Researcher: The target is ribosome-binding factor A from a bacterium, and the binder is an 84-residue minibinder made of three helices. Which surface of the target does it cover? Here are the two chains.
Target: MTSRRTAKAAQAIRETVSSAILFGLKDPRVKNVTVLSVECSGDLRNAKVYVSVMGDAKTQSLTMHGLNSARGFLQSKVGDRLQTRYTPILKFVLDPSVKRSFETTQVLRELGDDTESVSPEEIEDEAND
Starting binder: SSREVREEVVRDARAMMRFLKRMEDAIKAGDPDGAEEQLAAFQEHKQEIRELYFENDLELGRRVIRILRRMLLVENELWQLLNQ

Structure prediction before any mutation:
Amino acid sequence: MTSRRTAKAAQAIRETVSSAILFGLKDPRVKNVTVLSVECSGDLRNAKVYVSVMGDAKTQSLTMHGLNSARGFLQSKVGDRLQTRYTPILKFVLDPSVKRSFETTQVLRELGDDTESVSPEEIEDEAND
Amino acid sequence: SSREVREEVVRDARAMMRFLKRMEDAIKAGDPDGAEEQLAAFQEHKQEIRELYFENDLELGRRVIRILRRMLLVENELWQLLNQ
Repeated sequence: MTSRRTAKAAQAIRETVSSAILFGLKDPRVKNVTVLSVECSGDLRNAKVYVSVMGDAKTQSLTMHGLNSARGFLQSKVGDRLQTRYTPILKFVLDPSVKRSFETTQVLRELGDDTESVSPEEIEDEAND
Repeated sequence: SSREVREEVVRDARAMMRFLKRMEDAIKAGDPDGAEEQLAAFQEHKQEIRELYFENDLELGRRVIRILRRMLLVENELWQLLNQ
């Protein structure tokens, strides 16, 4: 039971934080960030958000500072989405390794295989695609 | 409408992914300058989209957010290949 709640919370945090980083932050330091994964505590009070940051070490440091200064805003967005008793405290963890995958053609196929109009769809778990 | 905005975001993402495909092709062809050119075009388009949609009351839905996140992962992978 708790692991299902934890997995759903982690998925919701991943989606909310990814969208907020892409469309919700004006901080110029936070522009090359990708959310890799989220680990949520069993009581849903804490969440680690693993991120990848494009750039050299100096760029990564500046970006992490920008991300951390936006933590309150990001936590507010998560709280609005989850509507749990407590909003998880977010901790941003820079992950220096990025798994190599060959997804460029696959992503284009998914975008190009849809018609010229795309209906919104809810797909519950990106990890189980 | 929200549907029209989401459809526009998907169309923009498709165009952006074509920059990444060209970047990938340039990397495989041993053309780092061409790859950098495609990355710069992608980055500029990404910034324009961020600014365009920042102040909209936009609800993208899970599918759109998943696609956008995968696009950013591809960008990061290609950047790392270019800079190894």

Modeller: It covers a mostly greasy groove with charged edges. Target Leu22 and Phe23 line one side, Thr104, Leu108 and Leu111 the other, and the strand around Thr34 lies between. Arg100 and Met54 sit at one end, and the tail around Pro120 and Ile123 at the other. Binder helices 1 and 3 do most of the covering, while helix 2 reaches Phe23. The structures and the binding effects here are all computed, not measured, and either could be wrong.

Researcher: The starting binder is the first reference, then. How does the design with Arg62→Ala and Glu75→Val, both in helix 3, alter the way the binder recognises the target?

Modeller: Predicted recognition is about unchanged, so the reference stays. Arg62 packs on target Glu15 and forms a salt bridge with it; Ala62 loses both and only grazes Asp125. Val75 still packs on Met54, as Glu75 does. The pose also shifts, with binder Arg6 gaining Pro120 and Ile123 while Ala13 and Arg14 lose Leu111. Gains and losses may simply offset each other.

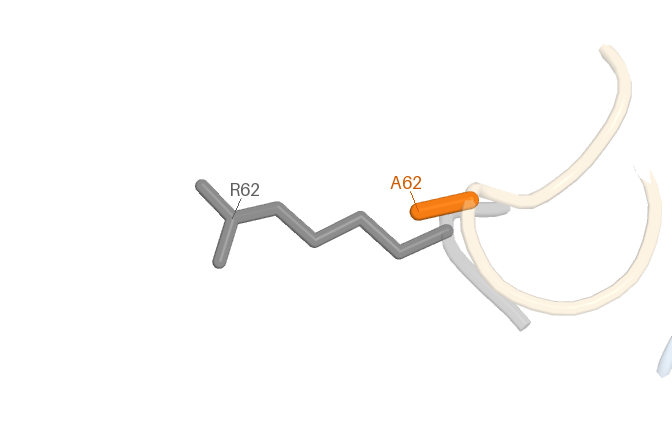
Arg62→Ala, with the old side chain gray and the new one orange; no target residue, which would be blue, is close enough to be drawn. Here and below, any dashes link polar atoms that lie close in one sampled model; the text goes by what most predictions agree on, which may be fewer bonds.

Researcher: Give me a call on Tyr53→Val in helix 2 with Asn76→Asp in helix 3: keep, cut, or indifferent?

Modeller: Keep; predicted binding improves by a large margin, and both substitutions enter the reference. Val53 still packs on target Phe23. Asp76 keeps Asn76's hydrogen bond to Ser52, trades Met54 for Thr34, and adds a salt bridge with Arg100. That pairing of opposite charges is a plausible contributor, but the pose shifts too, and nothing separates the two substitutions.

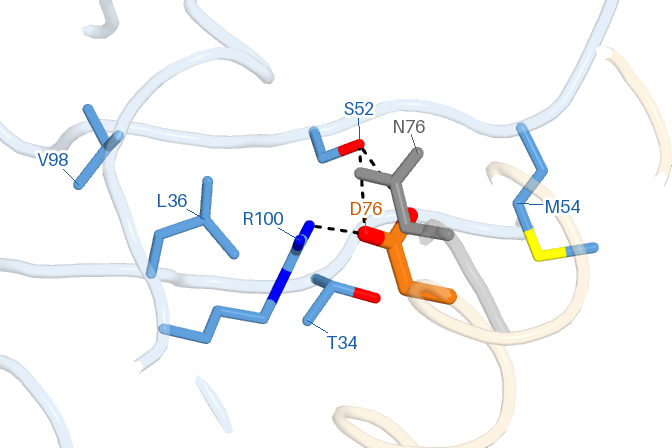
Asn76→Asp, shown with target residues Thr34, Ser52, Met54 and Arg100.

Researcher: Would it be possible to tell me how binding shifts, if at all, with Ala13→Glu in helix 1 and Lys46→Asn in helix 2?

Modeller: It shifts sharply downward in the prediction, so neither is carried forward. In the reference, Ala13 lightly touches target Thr115 and Lys46 packs on Leu22. The model can't place this variant reliably, so there are no new contacts to read, and the cause stays open.

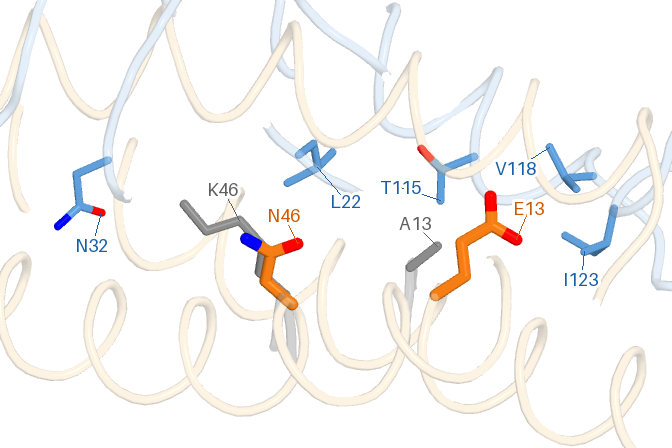
Ala13→Glu and Lys46→Asn, with the variant laid onto the earlier design's pose near target residues Leu22, Asn32 and Thr115.

Researcher: Should I prioritize Phe54→Tyr in helix 2 with Glu75→Tyr in helix 3 when choosing which binders to make?

Modeller: No, deprioritize it; predicted binding falls steeply, and the reference stands. Yet Tyr54 still packs on target Lys26, and Tyr75 still packs on Met54. The one listed loss is binder Leu73's packing on Thr34. That seems too little to explain so large a drop.

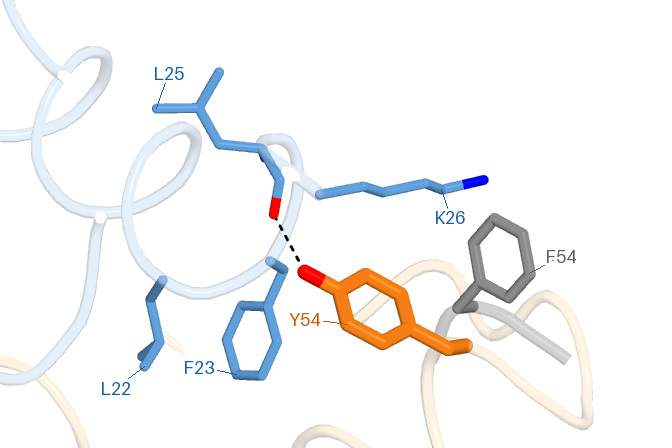
Phe54→Tyr, shown with target residues Phe23, Leu25 and Lys26.

Researcher: Is Glu24→Asp, in helix 1, a neutral change as far as binding goes?

Modeller: Yes, about neutral by prediction, and the reference keeps Glu24. Glu24 hydrogen-bonds to target Thr105 and packs on Leu108; Asp24 keeps only the packing, perhaps because its side chain is shorter. Elsewhere, Asp76 loses its salt bridge with Arg100, while binder Arg66 gains one with Asp129.

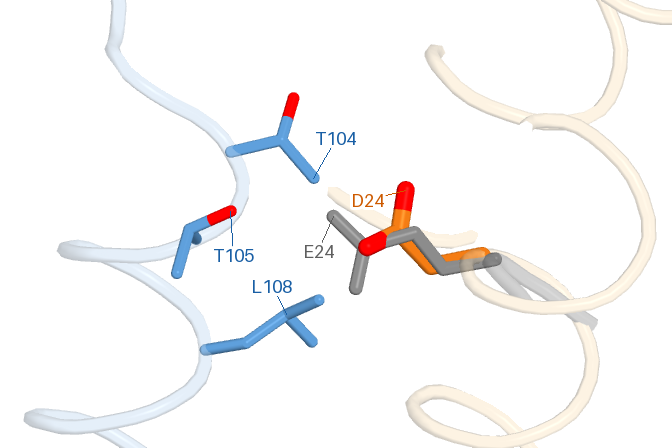
Glu24→Asp, shown with target residues Thr104, Thr105 and Leu108.

Researcher: What is the net effect when the reference is altered to give Asp76→Tyr and Trp79→His, both in helix 3?

Modeller: A large net loss in predicted binding, so both are dropped. Tyr76 packs on target Leu36 and Ser52 and hydrogen-bonds to the backbone of Pro96, but it gives up Asp76's hydrogen bond to Ser52 and salt bridge with Arg100. His79 keeps Met54 and loses Gly55. Losing the negative charge that faces Arg100 may matter, though His79 could share the blame.

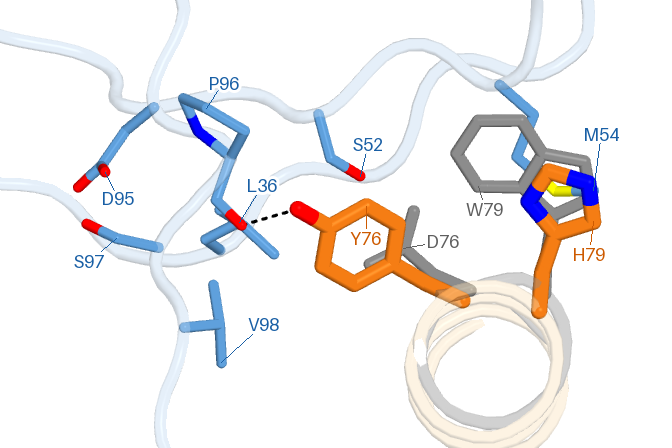
Asp76→Tyr and Trp79→His, shown with target residues Leu36, Ser52, Met54 and Pro96.

Researcher: How does Lys46→Arg in helix 2, together with Glu77→Leu in helix 3, alter recognition?

Modeller: Predicted recognition worsens greatly, and the reference is kept. Arg46 still packs on target Leu22 and even gains a hydrogen bond to Asn32. Leu77 packs on Val98, Lys99 and Arg100, but Glu77's salt bridge with Arg100 is gone, and so is Asp76's. Leaving Arg100 without either acidic partner is a likely reason, though the pair is untested apart.

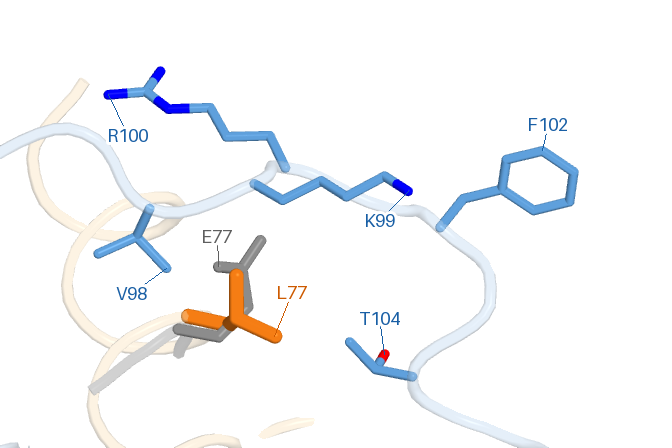
Glu77→Leu, shown with target residues Val98, Lys99, Arg100 and Phe102.

Researcher: Give me a call on Leu20→Arg in helix 1 with Arg50→Phe in helix 2: keep, cut, or indifferent?

Modeller: Cut; predicted binding worsens by a large margin. In the reference, Leu20 packs on target Leu108, while Arg50 hydrogen-bonds to the backbone of Leu22 and Leu25 and packs on Leu22 and Phe23. The variant has no dependable pose to compare. One inference is that the swap puts a charge where grease is wanted and removes a side chain that can hydrogen-bond.

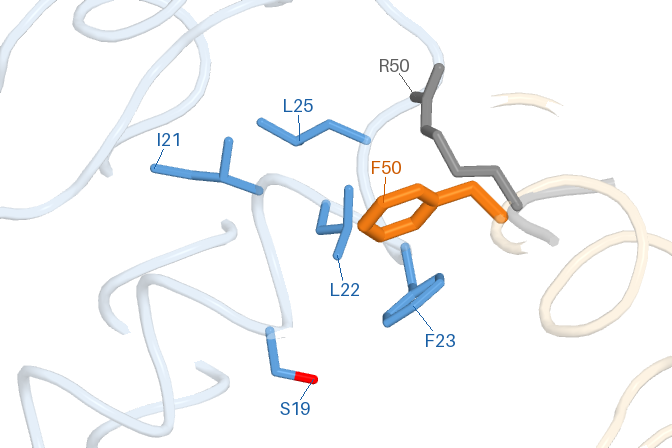
Arg50→Phe, with the variant laid onto the earlier design's pose near target residues Leu22, Phe23 and Leu25.

Researcher: Would it be possible to tell me how binding shifts, if at all, with Val9→Phe in helix 1?

Modeller: It shifts upward in the prediction, plainly though not hugely, and Phe9 joins the reference. Both side chains pack on target Ile123, and the larger Phe probably offers more greasy surface there. Other contacts rearrange: binder Arg69 swaps a hydrogen bond to Ser18 for one to the backbone of Leu36, and Val10 loses Ile123.

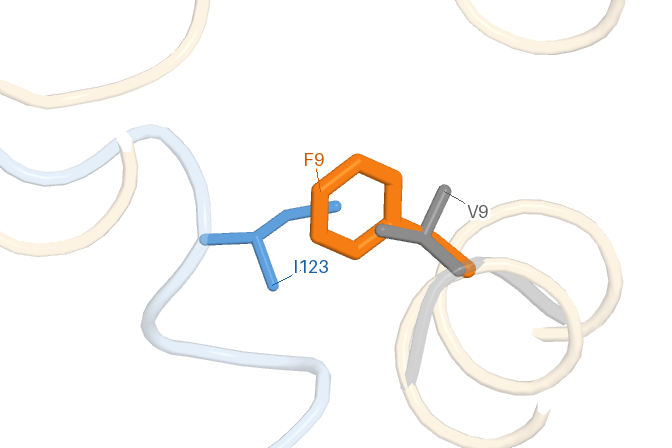
Val9→Phe, shown with target residue Ile123.

Researcher: With Phe9 in place, should I prioritize Phe54→Met in helix 2 plus Glu59→Pro in the loop after it?

Modeller: Yes, prioritize it; predicted binding rises plainly, and both become part of the reference. Phe54 packs on target Lys26, while Met54 packs on Phe23 as well. Glu59 makes a hydrogen bond to Glu124 through its own backbone; Pro59 packs on Glu124 instead. Removing a negative charge beside Glu124 may help, but the two substitutions can't be credited separately.

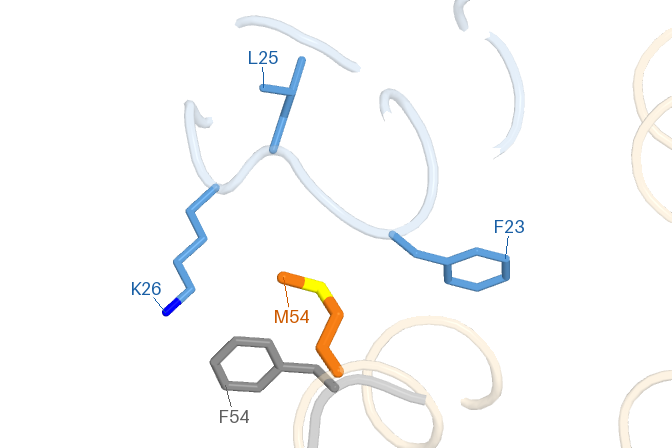
Phe54→Met, shown with target residues Phe23, Leu25 and Lys26.

Researcher: Is Met17→Ile, in helix 1, a neutral change as far as binding goes?

Modeller: Yes, roughly neutral by prediction, so Met17 stays. Met17 packs on target Leu108, Leu111, Gly112 and Thr115; Ile17 keeps only Leu111. Binder Lys21 picks up Leu108, and Arg14 and Glu24 gain hydrogen bonds to the target's backbone, which may compensate.

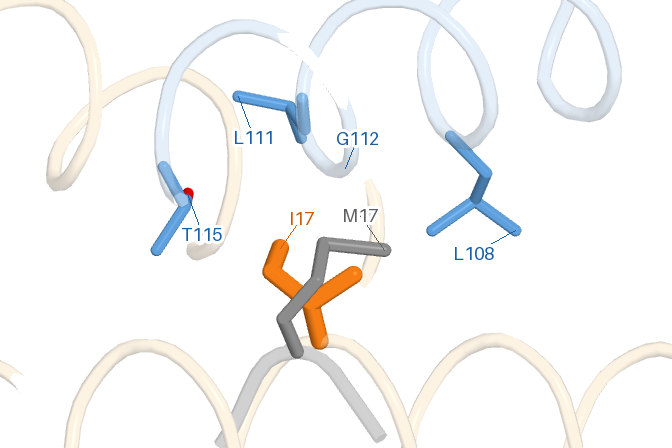
Met17→Ile, shown with target residues Leu108, Leu111, Gly112 and Thr115.

Researcher: What is the net effect of Phe9→Trp in helix 1 with Ile49→Phe in helix 2?

Modeller: A net loss in predicted binding, so the reference keeps Phe9 and Ile49. Trp9 holds no steady contact with the target, where Phe9 packs on Ile123. Phe49 touches Phe23 only lightly, as Ile49 does. Binder Arg6 also loses Pro120 and Ile123. Trp may be too bulky for this spot, though the paired change leaves doubt.

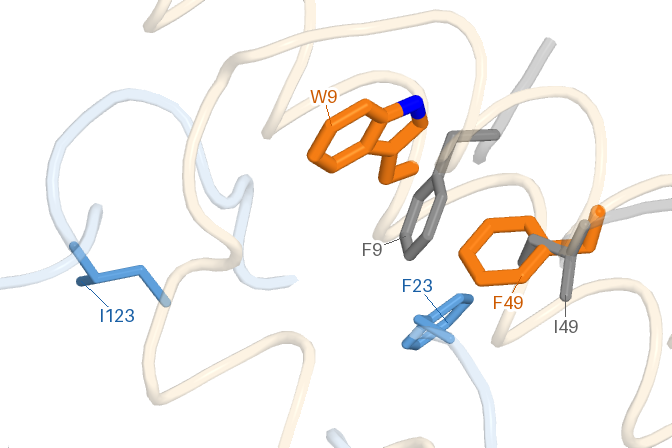
Phe9→Trp and Ile49→Phe, shown with target residues Phe23 and Ile123.

Researcher: How does Met17→Ile combined with Ile49→Val alter recognition?

Modeller: Predicted recognition is about unchanged, and neither is adopted. Ile17 again keeps only target Leu111. Val49 now packs on Phe23, which Ile49 merely brushes. Binder Leu58 gains Ile123 as Val10 loses it. The greasy character survives at both positions, which may be why little changes.

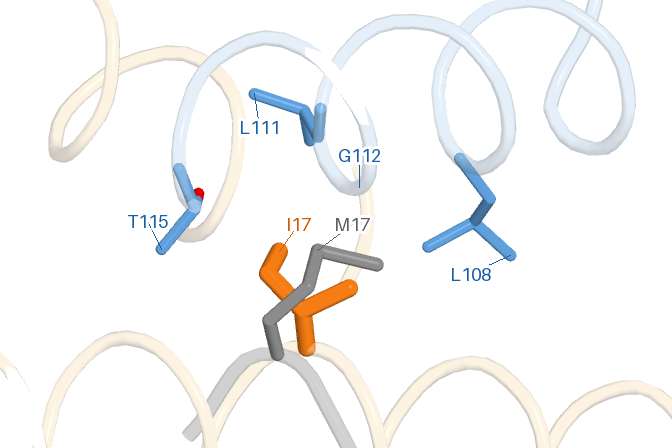
Met17→Ile in the design that also carries Ile49→Val, shown with target residues Leu108, Leu111, Gly112 and Thr115.

Researcher: Give me a call on Glu24→Gln in helix 1 with Arg70→Met in helix 3: keep, cut, or indifferent?

Modeller: Indifferent; predicted binding is about flat, and the reference stays. Gln24 keeps both the hydrogen bond to target Thr105 and the packing on Leu108, so the charge seems dispensable there. Met70 loses Arg70's salt bridge with Glu110 but still packs on Leu111.

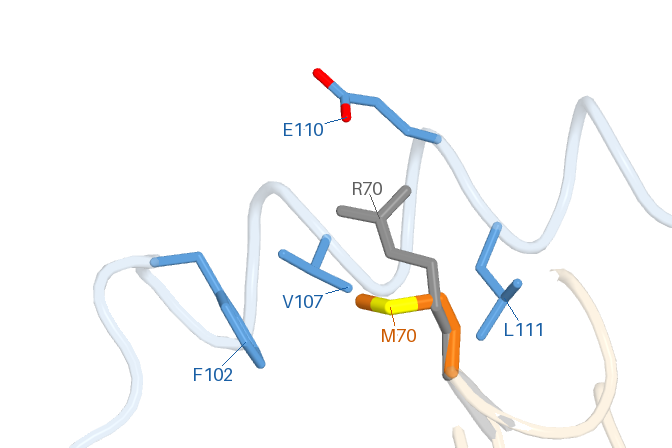
Arg70→Met, shown with target residues Phe102, Val107, Glu110 and Leu111.

Researcher: Glu24→Asp again, now on the newer reference. Would it be possible to tell me how binding shifts, if at all?

Modeller: It hardly shifts in the prediction, and Glu24 remains. As on the earlier reference, Asp24 loses the hydrogen bond to target Thr105 and keeps Leu108. Binder Leu78 also loses Thr104. That hydrogen bond appears to count for little.

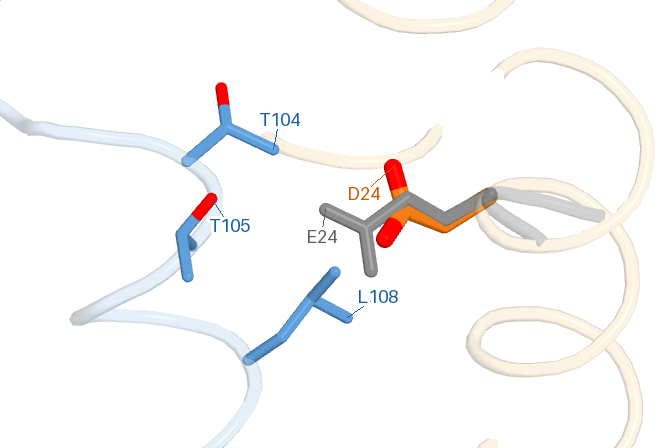
Glu24→Asp on the newer reference, shown with target residues Thr104, Thr105 and Leu108.

Researcher: Should I prioritize Arg14→His in helix 1 with Glu77→Val in helix 3?

Modeller: No particular reason; predicted binding is about unchanged, and the reference stands. Arg14 has a salt bridge with target Glu116 and hydrogen bonds to the backbone of Glu116 and Val118. His14 keeps packing on Thr115 and hydrogen-bonds to its backbone. Val77 trades the Arg100 salt bridge for packing on Phe102 and Thr104. Asp76 isn't reported to lose Arg100 here, which may cushion the change.

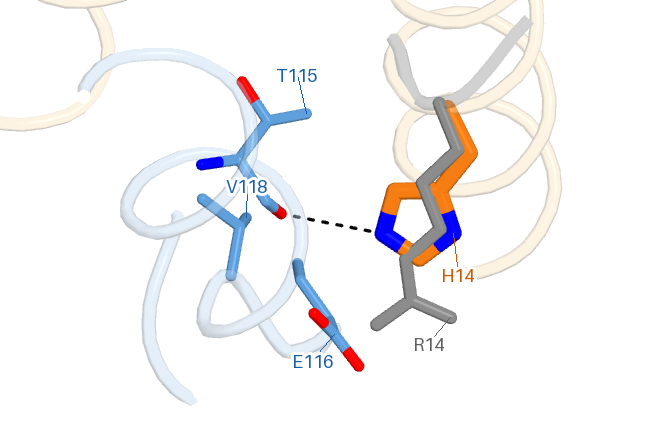
Arg14→His, shown with target residues Thr115, Glu116 and Val118.

Researcher: Which design is the overall best, and what does it carry?

Modeller: It is the reference as it now stands, with Val9→Phe, Tyr53→Val, Phe54→Met, Glu59→Pro and Asn76→Asp. It is predicted to bind far better than the starting binder.
Best binder: SSREVREEFVRDARAMMRFLKRMEDAIKAGDPDGAEEQLAAFQEHKQEIRELVMENDLPLGRRVIRILRRMLLVEDELWQLLNQ

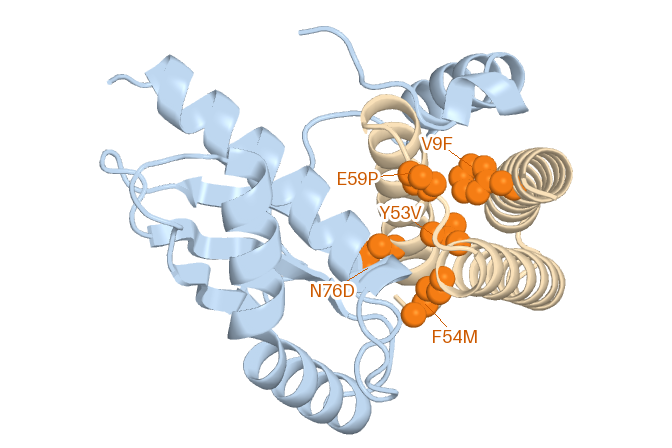
The whole complex, with the target pale blue, the binder pale orange, and the side chains that differ from the start as orange spheres.

Researcher: So what does this target want from a binder?

Modeller: The predictions favor greasy side chains along the groove. Position 9 wants Phe against Ile123, with Val weaker and Trp doubtful. Position 17 accepts Met or Ile against Leu111. Position 54 does well with Met near Phe23 and Lys26, although it arrives with Pro59; Tyr there appears only in a losing pair. Leu20 and Arg50 look worth keeping, since replacing them together is costly.

At the Arg100 end, they favor a negative charge. Asp76 is the best candidate, reaching Ser52 as well. Glu77 is less clear: Leu appears in a losing pair, Val in a flat one. Keeping Trp79 on Met54 and Gly55 is the cautious choice.

Position 24 is forgiving, taking Glu, Asp or Gln, and the salt bridges from Arg14 and Arg70 look replaceable in the pairs tried. What to avoid is a charge in the greasy groove, or stripping Arg100 of both acidic partners. Ala13 and Lys46 are best left alone until their substitutions are tested singly.